Side-chain changes in an antibody Fv directed at a phage gp6-like head-tail connector protein

The target is a phage gp6-like head-tail connector protein: MNAIPTDQGMQHLRADDDDRDYVELLLSAAEDSAAQFMNRRFYADPDLLGEAVLDGTAGVDPIVINPSVRAACLLILGSLYSNREDVVVGAGSTELPLGSRSLLTPYRIGMGV

The starting Fv, with its heavy and light chains each numbered sequentially, is: VH: EVQLVESGGGLIQPGGSLRLSCAASGITIRNNAMTWVRQAPGKGLEWVSVIFGNGKTNYADSVKGRFTISRDNSKNTLYLQMSSLRAEDTAVYYCARDLGTFGLDVWGQGTTVTVSS VL: DIQLTQSPSFLSASVGDRVTITCRASQGINDLLAWYQQKPGKAPNLLIYAASILQSGVPSRFSGSGSGTEFTLTISSLQPEDFATYYCQQGYSDRLTFGQGTKLEIK

Structure prediction before any mutation:
Amino acid sequence: MNAIPTDQGMQHLRADDDDRDYVELLLSAAEDSAAQFMNRRFYADPDLLGEAVLDGTAGVDPIVINPSVRAACLLILGSLYSNREDVVVGAGSTELPLGSRSLLTPYRIGMGV
Amino acid sequence: EVQLVESGGGLIQPGGSLRLSCAASGITIRNNAMTWVRQAPGKGLEWVSVIFGNGKTNYADSVKGRFTISRDNSKNTLYLQMSSLRAEDTAVYYCARDLGTFGLDVWGQGTTVTVSS
Amino acid sequence: DIQLTQSPSFLSASVGDRVTITCRASQGINDLLAWYQQKPGKAPNLLIYAASILQSGVPSRFSGSGSGTEFTLTISSLQPEDFATYYCQQGYSDRLTFGQGTKLEIK
């Protein structure tokens, strides 16, 4: 389940309802990319974060989504949606849009020497 | 680097027609929302038209029925076809990339349209 | 359409001053408000989006706040290069609208 509602992604993109499942898929990819960049998981609210901690799935230092992380995910979503004809399924480590990196950097953990 | 370059402006008489172009580089306009904004001399910004990634369009009431926004994905170019031009259409016309609900992050330098007899 | 009203329309201030410009929306728009700076003869530049998030490359003396119907742009210590006209813009509707602008003069 994505931390950002699919309706918010739809509004952000001005997408047609016909694209709803595709937008949901891309939003999941955007959240995964943000989480990988921060090296931490994030959740929609404290209750969901707490459930993930109890389940042992939250990893190290999980957070509740904040305006910066949300904006970064929506920027990534916009980039993915704009490039849908050029997207290679399973491409993985695509470089994040520069604006999204700036938004995520303050929340990044586990950065070694 | 993302760049938008407008062209096609000029002097035209009332009732005339003109097509503005916006050539994009560094982005693919195919699935982006793209927007035209104009600014009359000494005045504020006025939204003109948008074309969304899915091809849906919308227009300001002041231009509806006279202007048509379109794009040619093979040329990576946005267009604004203007017809039945009026003196109040005199403005600098900017194209911009629309980041959805976050606003217009990349603007062209503008092209000037002057409608005068 | 969603009307945006900026105040003041005209503002004169000295270098180093704190300046606040407001934008009021005719209906709730959540945080979907952007701020632009436009210098004479140039295209506008995006300063702030989502009411409070600084666009990359924008100096930290600029900040935004607000949600719903009332929003503010603040310049914490005015610099000579901040002489410009400032516009708010709502992204809530697919019919975009701008505020009428605030011209900032530096004395």

All structures and binding outcomes described here are computed predictions, not experimental measurements.

1. The heavy F52Y+G100Y candidate is predicted to bind far less tightly than the starting Fv, which remains the working design. Originally, heavy Phe52 rests against target Arg14, and heavy Gly100 grazes target His12 and Arg14. The candidate cannot be placed reliably on the target, so no contacts explain the loss.

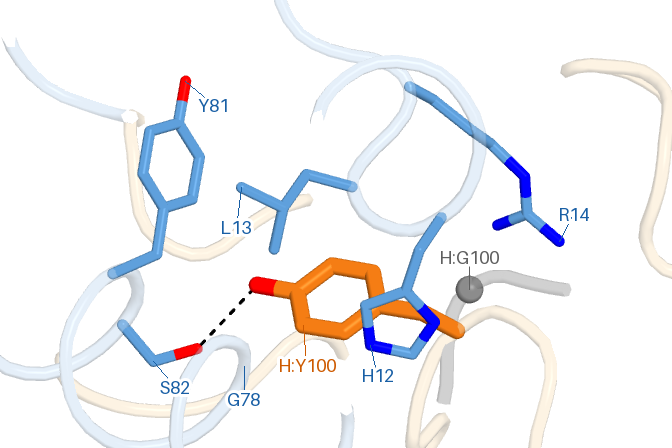
Heavy G100Y is shown near target His12, Arg14 and Tyr81, with the old side chain gray, the new one orange and target residues blue. Here and below, any dashes link polar atoms that lie close in one sampled model; the text follows the consensus of the predictions, so the two can differ.

2. The predicted effect of heavy F52Y+T101S, judged against the working design, is an improvement. Heavy Tyr52 lies against target Arg14, as phenylalanine did. Heavy Ser101 keeps threonine's hydrogen bonding to target His12, including the backbone pairing, but gives up target Gln11, which light Leu32 now meets. Hydrogen bonding to target Ser82 passes from heavy Asn32 to the backbone of heavy Asn31. Dropping a methyl while keeping the hydroxyl may ease the fit, although neither change is tested alone. Both are carried forward.

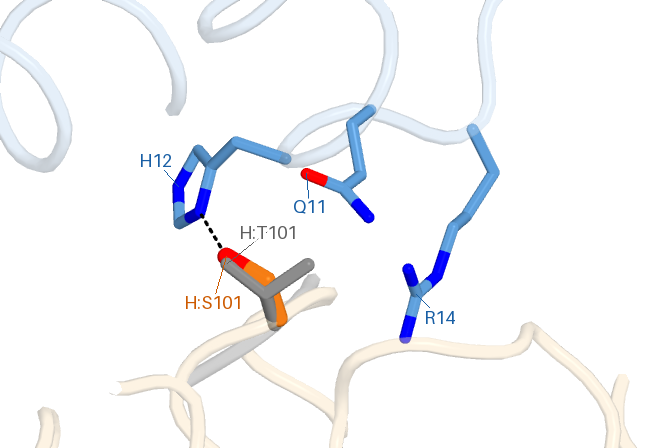
Heavy T101S is shown with target Gln11, His12 and Arg14.

3. According to the model, heavy S101D + light G91P likely diminishes binding greatly. In the working design, heavy Ser101 hydrogen-bonds to target His12, and the light Gly91 backbone to target Arg14. The candidate has no dependable bound arrangement. A charge beside His12 or proline's constrained backbone could be responsible.

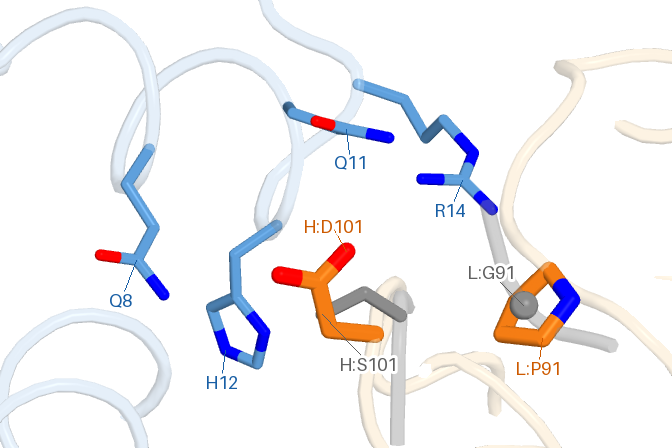
Heavy S101D + light G91P appears beside target Gln8, Gln11, His12 and Arg14.

4. The heavy Y52N + light G91N candidate is expected to bind much more weakly than the working design. Both replaced residues engage target Arg14, one by packing and the other through its backbone. Disturbing them together may loosen the hold on that arginine, but the modelled complex is too uncertain to confirm this.

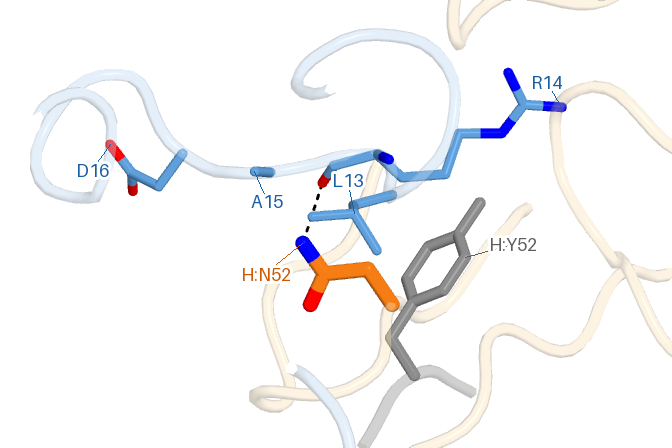
Heavy Y52N is drawn with target Leu13, Arg14, Ala15 and Asp16.

5. The computed effect of heavy L99A+S101H is a large reduction in binding. Heavy Leu99 only skims target His12 and Leu75, whereas heavy Ser101 is closely bonded to His12. An imidazole ring may be too bulky there, though no trustworthy placement emerges to show it.

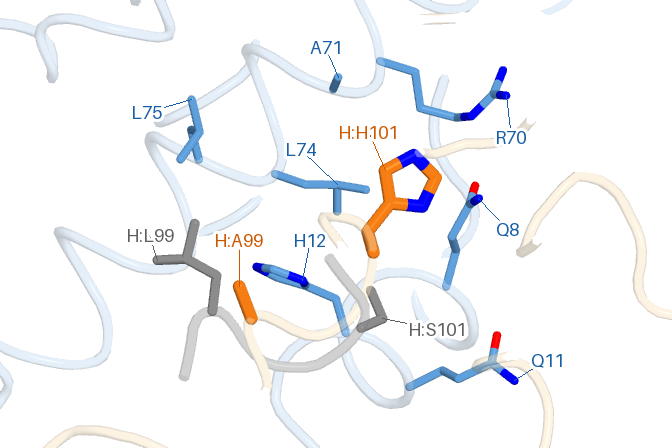
Heavy L99A+S101H is shown near target Gln11, His12, Leu74 and Leu75.

6. The model suggests that light Y92M+S93G sharply diminishes binding. In CDR-L3, the Tyr92 backbone hydrogen-bonds to target Gln11 and Arg14, and the Ser93 backbone to Arg14. The replacements make only glancing contact, and light Gly91 also loses its bond to Arg14. A salt bridge forms between heavy Asp98 and Arg14, while that between heavy Arg30 and target Glu85 disappears. Glycine's flexibility may unsettle a loop that binds through its backbone.

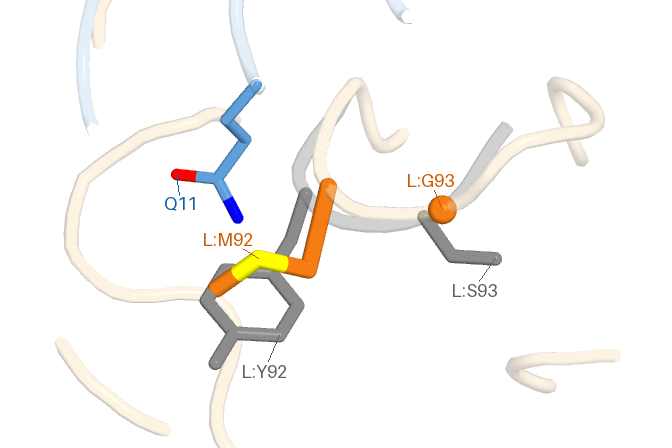
Light Y92M+S93G is drawn beside target Gln11.

7. The heavy Y52D + light L32F candidate is predicted to bind far less tightly than the working design. Despite its complementary charge, heavy Asp52 makes no lasting contact where tyrosine lay against target Arg14. Light Phe32 trades leucine's packing against target Gln11 for faint contacts with Gln8, Gln11, His12 and Arg70. Heavy Asp98 gains a salt bridge to Arg14, but heavy Arg30 loses target Glu85, and light Tyr92 loses its bond to Gln11.

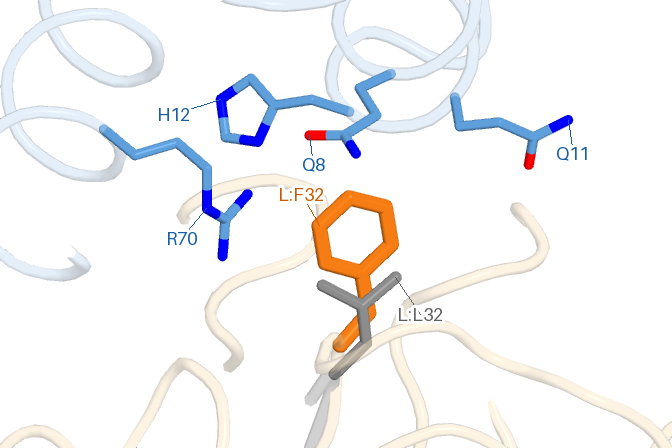
Light L32F appears with target Gln8, Gln11, His12 and Arg70.

8. The modelled effect of heavy K56H+S101D is a steep reduction in binding. The changes remove the lysine that forms a salt bridge with target Asp16 and put a carboxylate where serine bonds to target His12. Either could be costly, but the candidate's position on the target is unresolved.

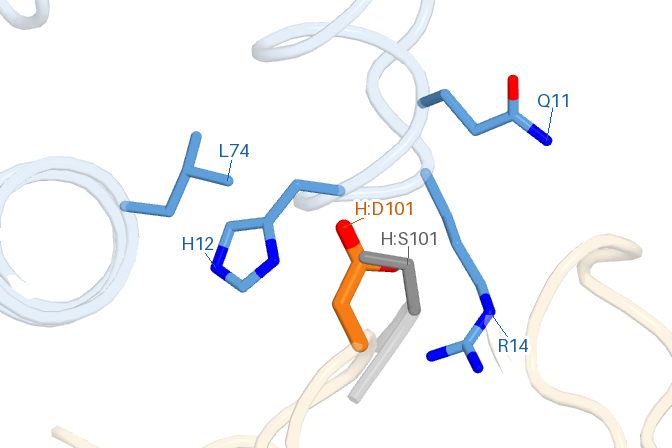
Heavy S101D is shown among target Gln11, His12, Arg14 and Leu74.

9. According to the model, heavy Y52H+G100Y likely enhances binding. Where glycine hardly reached the target, heavy Tyr100 nestles against target His12, Leu13, Gly78 and Tyr81, hydrogen-bonds to Ser82, and bonds through its backbone to Arg14. Heavy His52 has no persistent contact, heavy Asn31 moves from target Ser82 to Asn83, and light Ile53 leaves target Leu103. The new ring plausibly fills unused space while supplying a polar tip. Since G100Y fares badly in the first candidate, its value appears to depend on heavy position 52, 101 or both. Both changes join the working design.

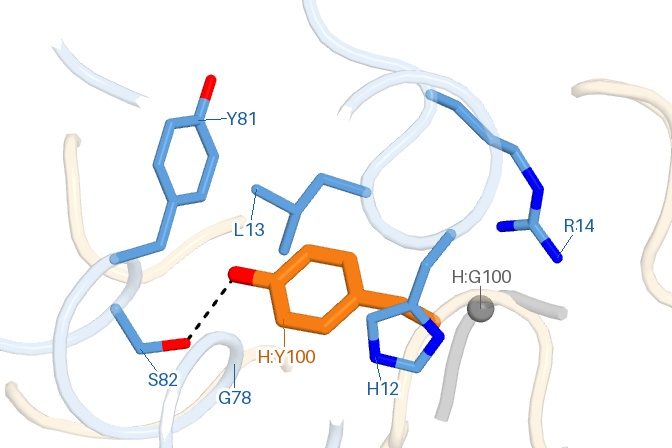
Heavy G100Y is drawn with target His12, Leu13, Arg14, Gly78, Tyr81 and Ser82.

10. The light G91S+Y92R candidate is expected to bind less tightly than the working design. Light Arg92 still lies against target Gln11, but the backbone bonds from light positions 91 and 92 to target Arg14 and Gln11 are gone. Heavy Tyr100 also loses its bond to Arg14 and its contact with target Tyr81. New interactions, including one between light Asn30 and Gln11, apparently do not compensate.

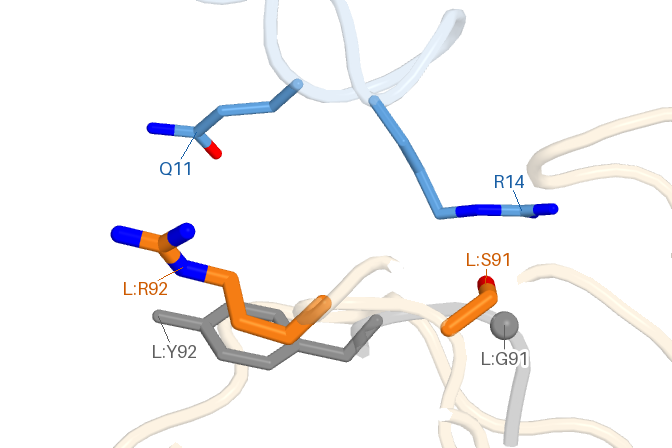
Light G91S+Y92R appears beside target Gln11 and Arg14.

11. The predicted effect of heavy S101D + light Y92M is a large reduction in binding. The original residues pack against and hydrogen-bond to target His12 and Gln11, respectively. As with the earlier Asp101 candidates, no reliable complex emerges, which casts suspicion on aspartate without isolating it.

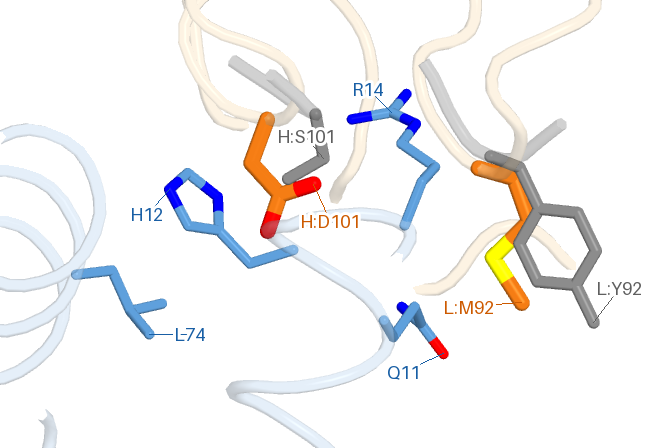
Heavy S101D + light Y92M is shown with target Gln11, His12, Arg14 and Leu74.

12. The model indicates that light D31E+G91A likely weakens binding severely. Light Glu31 keeps aspartate's charge but loses its salt bridge to target Arg70, and light Ala91 loses the backbone bond to target Arg14. Heavy Tyr100 again gives up its Arg14 bond and its packing against target Tyr81. Heavy Asp98 and light Asp94 gain salt bridges to Arg14, suggesting that added charge pairing cannot replace the original fit.

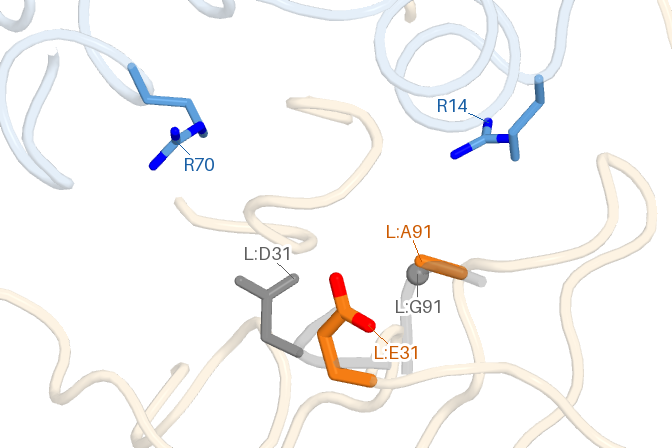
Light D31E+G91A is drawn near target Arg14 and Arg70.

13. The heavy N54I + light G91S candidate is computed to bind less tightly than the working design. Heavy Ile54 brings a nonpolar surface against target Tyr81 and Arg84, where asparagine only brushed Ser82 and Arg84. However, light Ser91 and heavy Tyr100 lose their backbone bonds to target Arg14, Tyr100 leaves Tyr81, and heavy Ser101 loses its backbone pairing with target His12. These central losses seem to outweigh the gains.

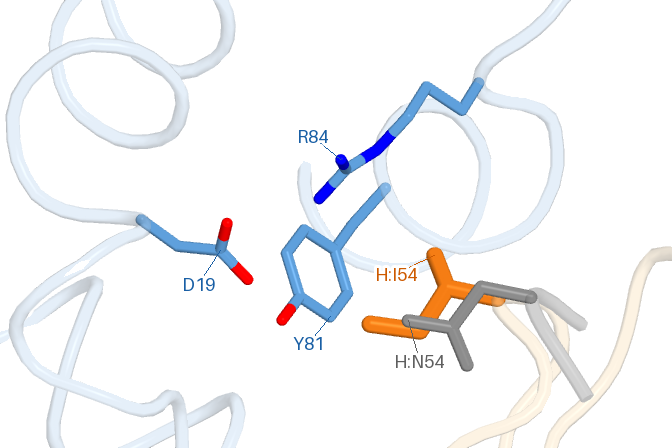
Heavy N54I appears with target Asp19, Tyr81 and Arg84.

14. The predicted effect of heavy R30S + light L32G is roughly neutral, and neither change is kept. Heavy Ser30 loses the salt bridge to target Glu85, and light Gly32 loses the packing against target Gln11. Either these contacts matter little, or new bonds from heavy His52, Lys56 and Asp98 to target Arg14 offset them.

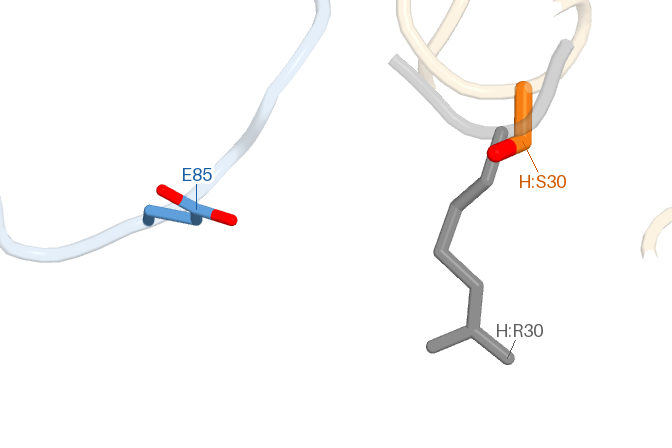
Heavy R30S is shown beside target Glu85.

15. According to the model, heavy L104F + light S56T likely enhances binding. Neither leucine nor phenylalanine at heavy position 104 contacts the target consistently. Light Thr56 grazes target Gly99 as well as the Ser102 that serine reached, and heavy Tyr100 loses its backbone bond to target Arg14. The contacts do not explain the gain, though phenylalanine might support CDR-H3 from within. Both changes are carried forward.

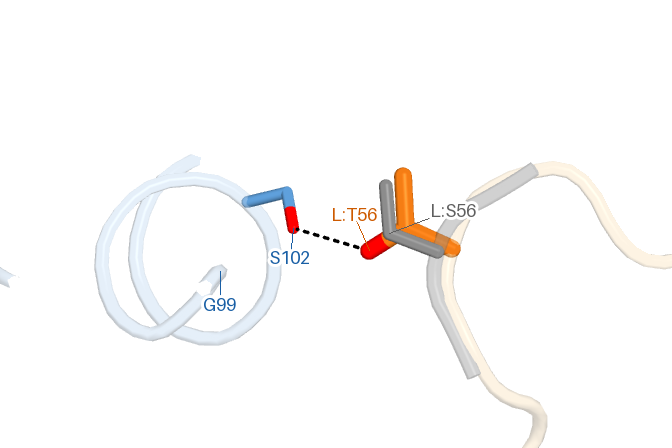
Light S56T is drawn with target Gly99 and Ser102.

16. The heavy G53Y + light G91S candidate is predicted to bind far less tightly than the working design. Heavy Gly53 only skims target Ser82, whereas tyrosine lies against Tyr81, Ser82 and Arg84 and hydrogen-bonds to Arg84. Light Ser91 here retains the backbone bond to target Arg14. The contacts leave the loss unexplained; either glycine may permit a loop shape that larger residues strain.

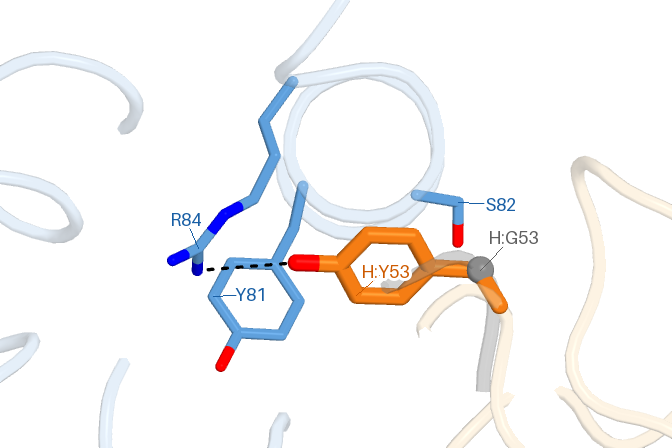
Heavy G53Y appears near target Tyr81, Ser82 and Arg84.

17. The computed effect of heavy F102M + light S93E is a large reduction in binding. Heavy Met102 meets target His12, Ala71, Leu74 and Leu75, as phenylalanine does, and light Glu93, like serine, scarcely reaches target Arg14. Heavy Asp98 and light Leu96 gain contacts with Arg14, but light Gly91 loses its bond to it and heavy Tyr100 leaves target Tyr81. A rigid ring may suit this largely hydrophobic patch better than flexible methionine, though the glutamate could also be responsible.

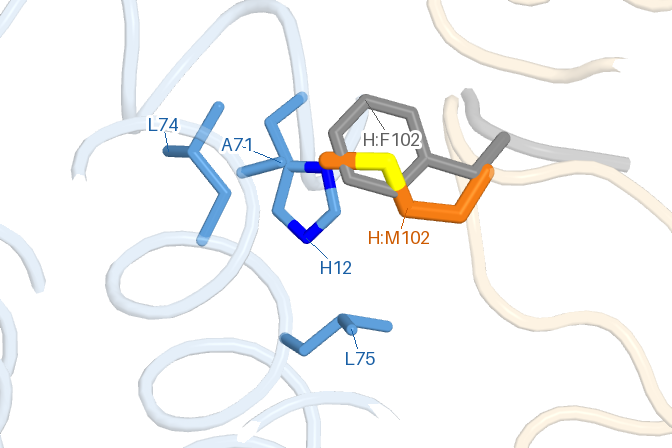
Heavy F102M is shown with target His12, Ala71, Leu74 and Leu75.

The best design overall is candidate 15, which carries heavy F52H+G100Y+T101S+L104F and light S56T relative to the start. It has a confidently modelled interface and is predicted to bind far better than the starting Fv.

Its sequence is: VH: EVQLVESGGGLIQPGGSLRLSCAASGITIRNNAMTWVRQAPGKGLEWVSVIHGNGKTNYADSVKGRFTISRDNSKNTLYLQMSSLRAEDTAVYYCARDLYSFGFDVWGQGTTVTVSS VL: DIQLTQSPSFLSASVGDRVTITCRASQGINDLLAWYQQKPGKAPNLLIYAASILQTGVPSRFSGSGSGTEFTLTISSLQPEDFATYYCQQGYSDRLTFGQGTKLEIK

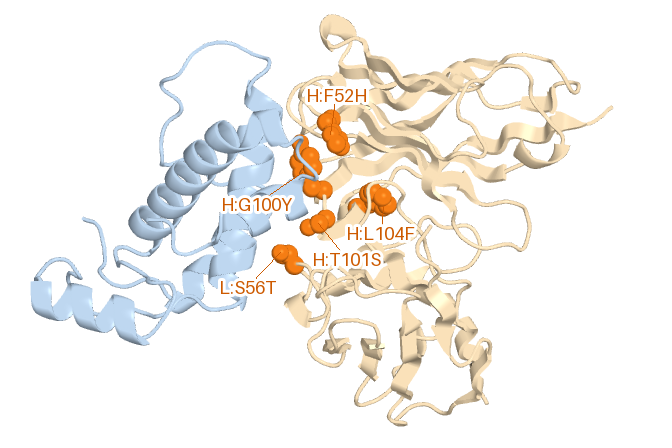
The whole final complex is shown with the target pale blue, the binder pale orange and side chains that differ from the start as orange spheres.

The predictions favor an interface centred on heavy positions 100 to 102, around target His12. Position 100 suits a tyrosine that packs among target His12, Leu13, Gly78 and Tyr81 and bonds to Ser82, at least alongside heavy His52 and Ser101. Position 101 suits a small, neutral hydroxyl side chain, and position 102 an aromatic ring against target Ala71, Leu74 and Leu75. On the light chain, the predictions favor Gly91 and Tyr92, whose backbones bond to target Arg14 and Gln11. Salt bridges from heavy Lys56 to target Asp16 and from light Asp94 to Arg14 accompany this core.

The predictions disfavor aspartate or histidine at heavy 101 and every replacement tried at light 91 to 93, although paired changes make each attribution an inference. They also caution against pursuing contacts for their own sake: neither added packing at heavy 53 or 54 nor a new salt bridge from heavy Asp98 to target Arg14 coincides with better predicted binding.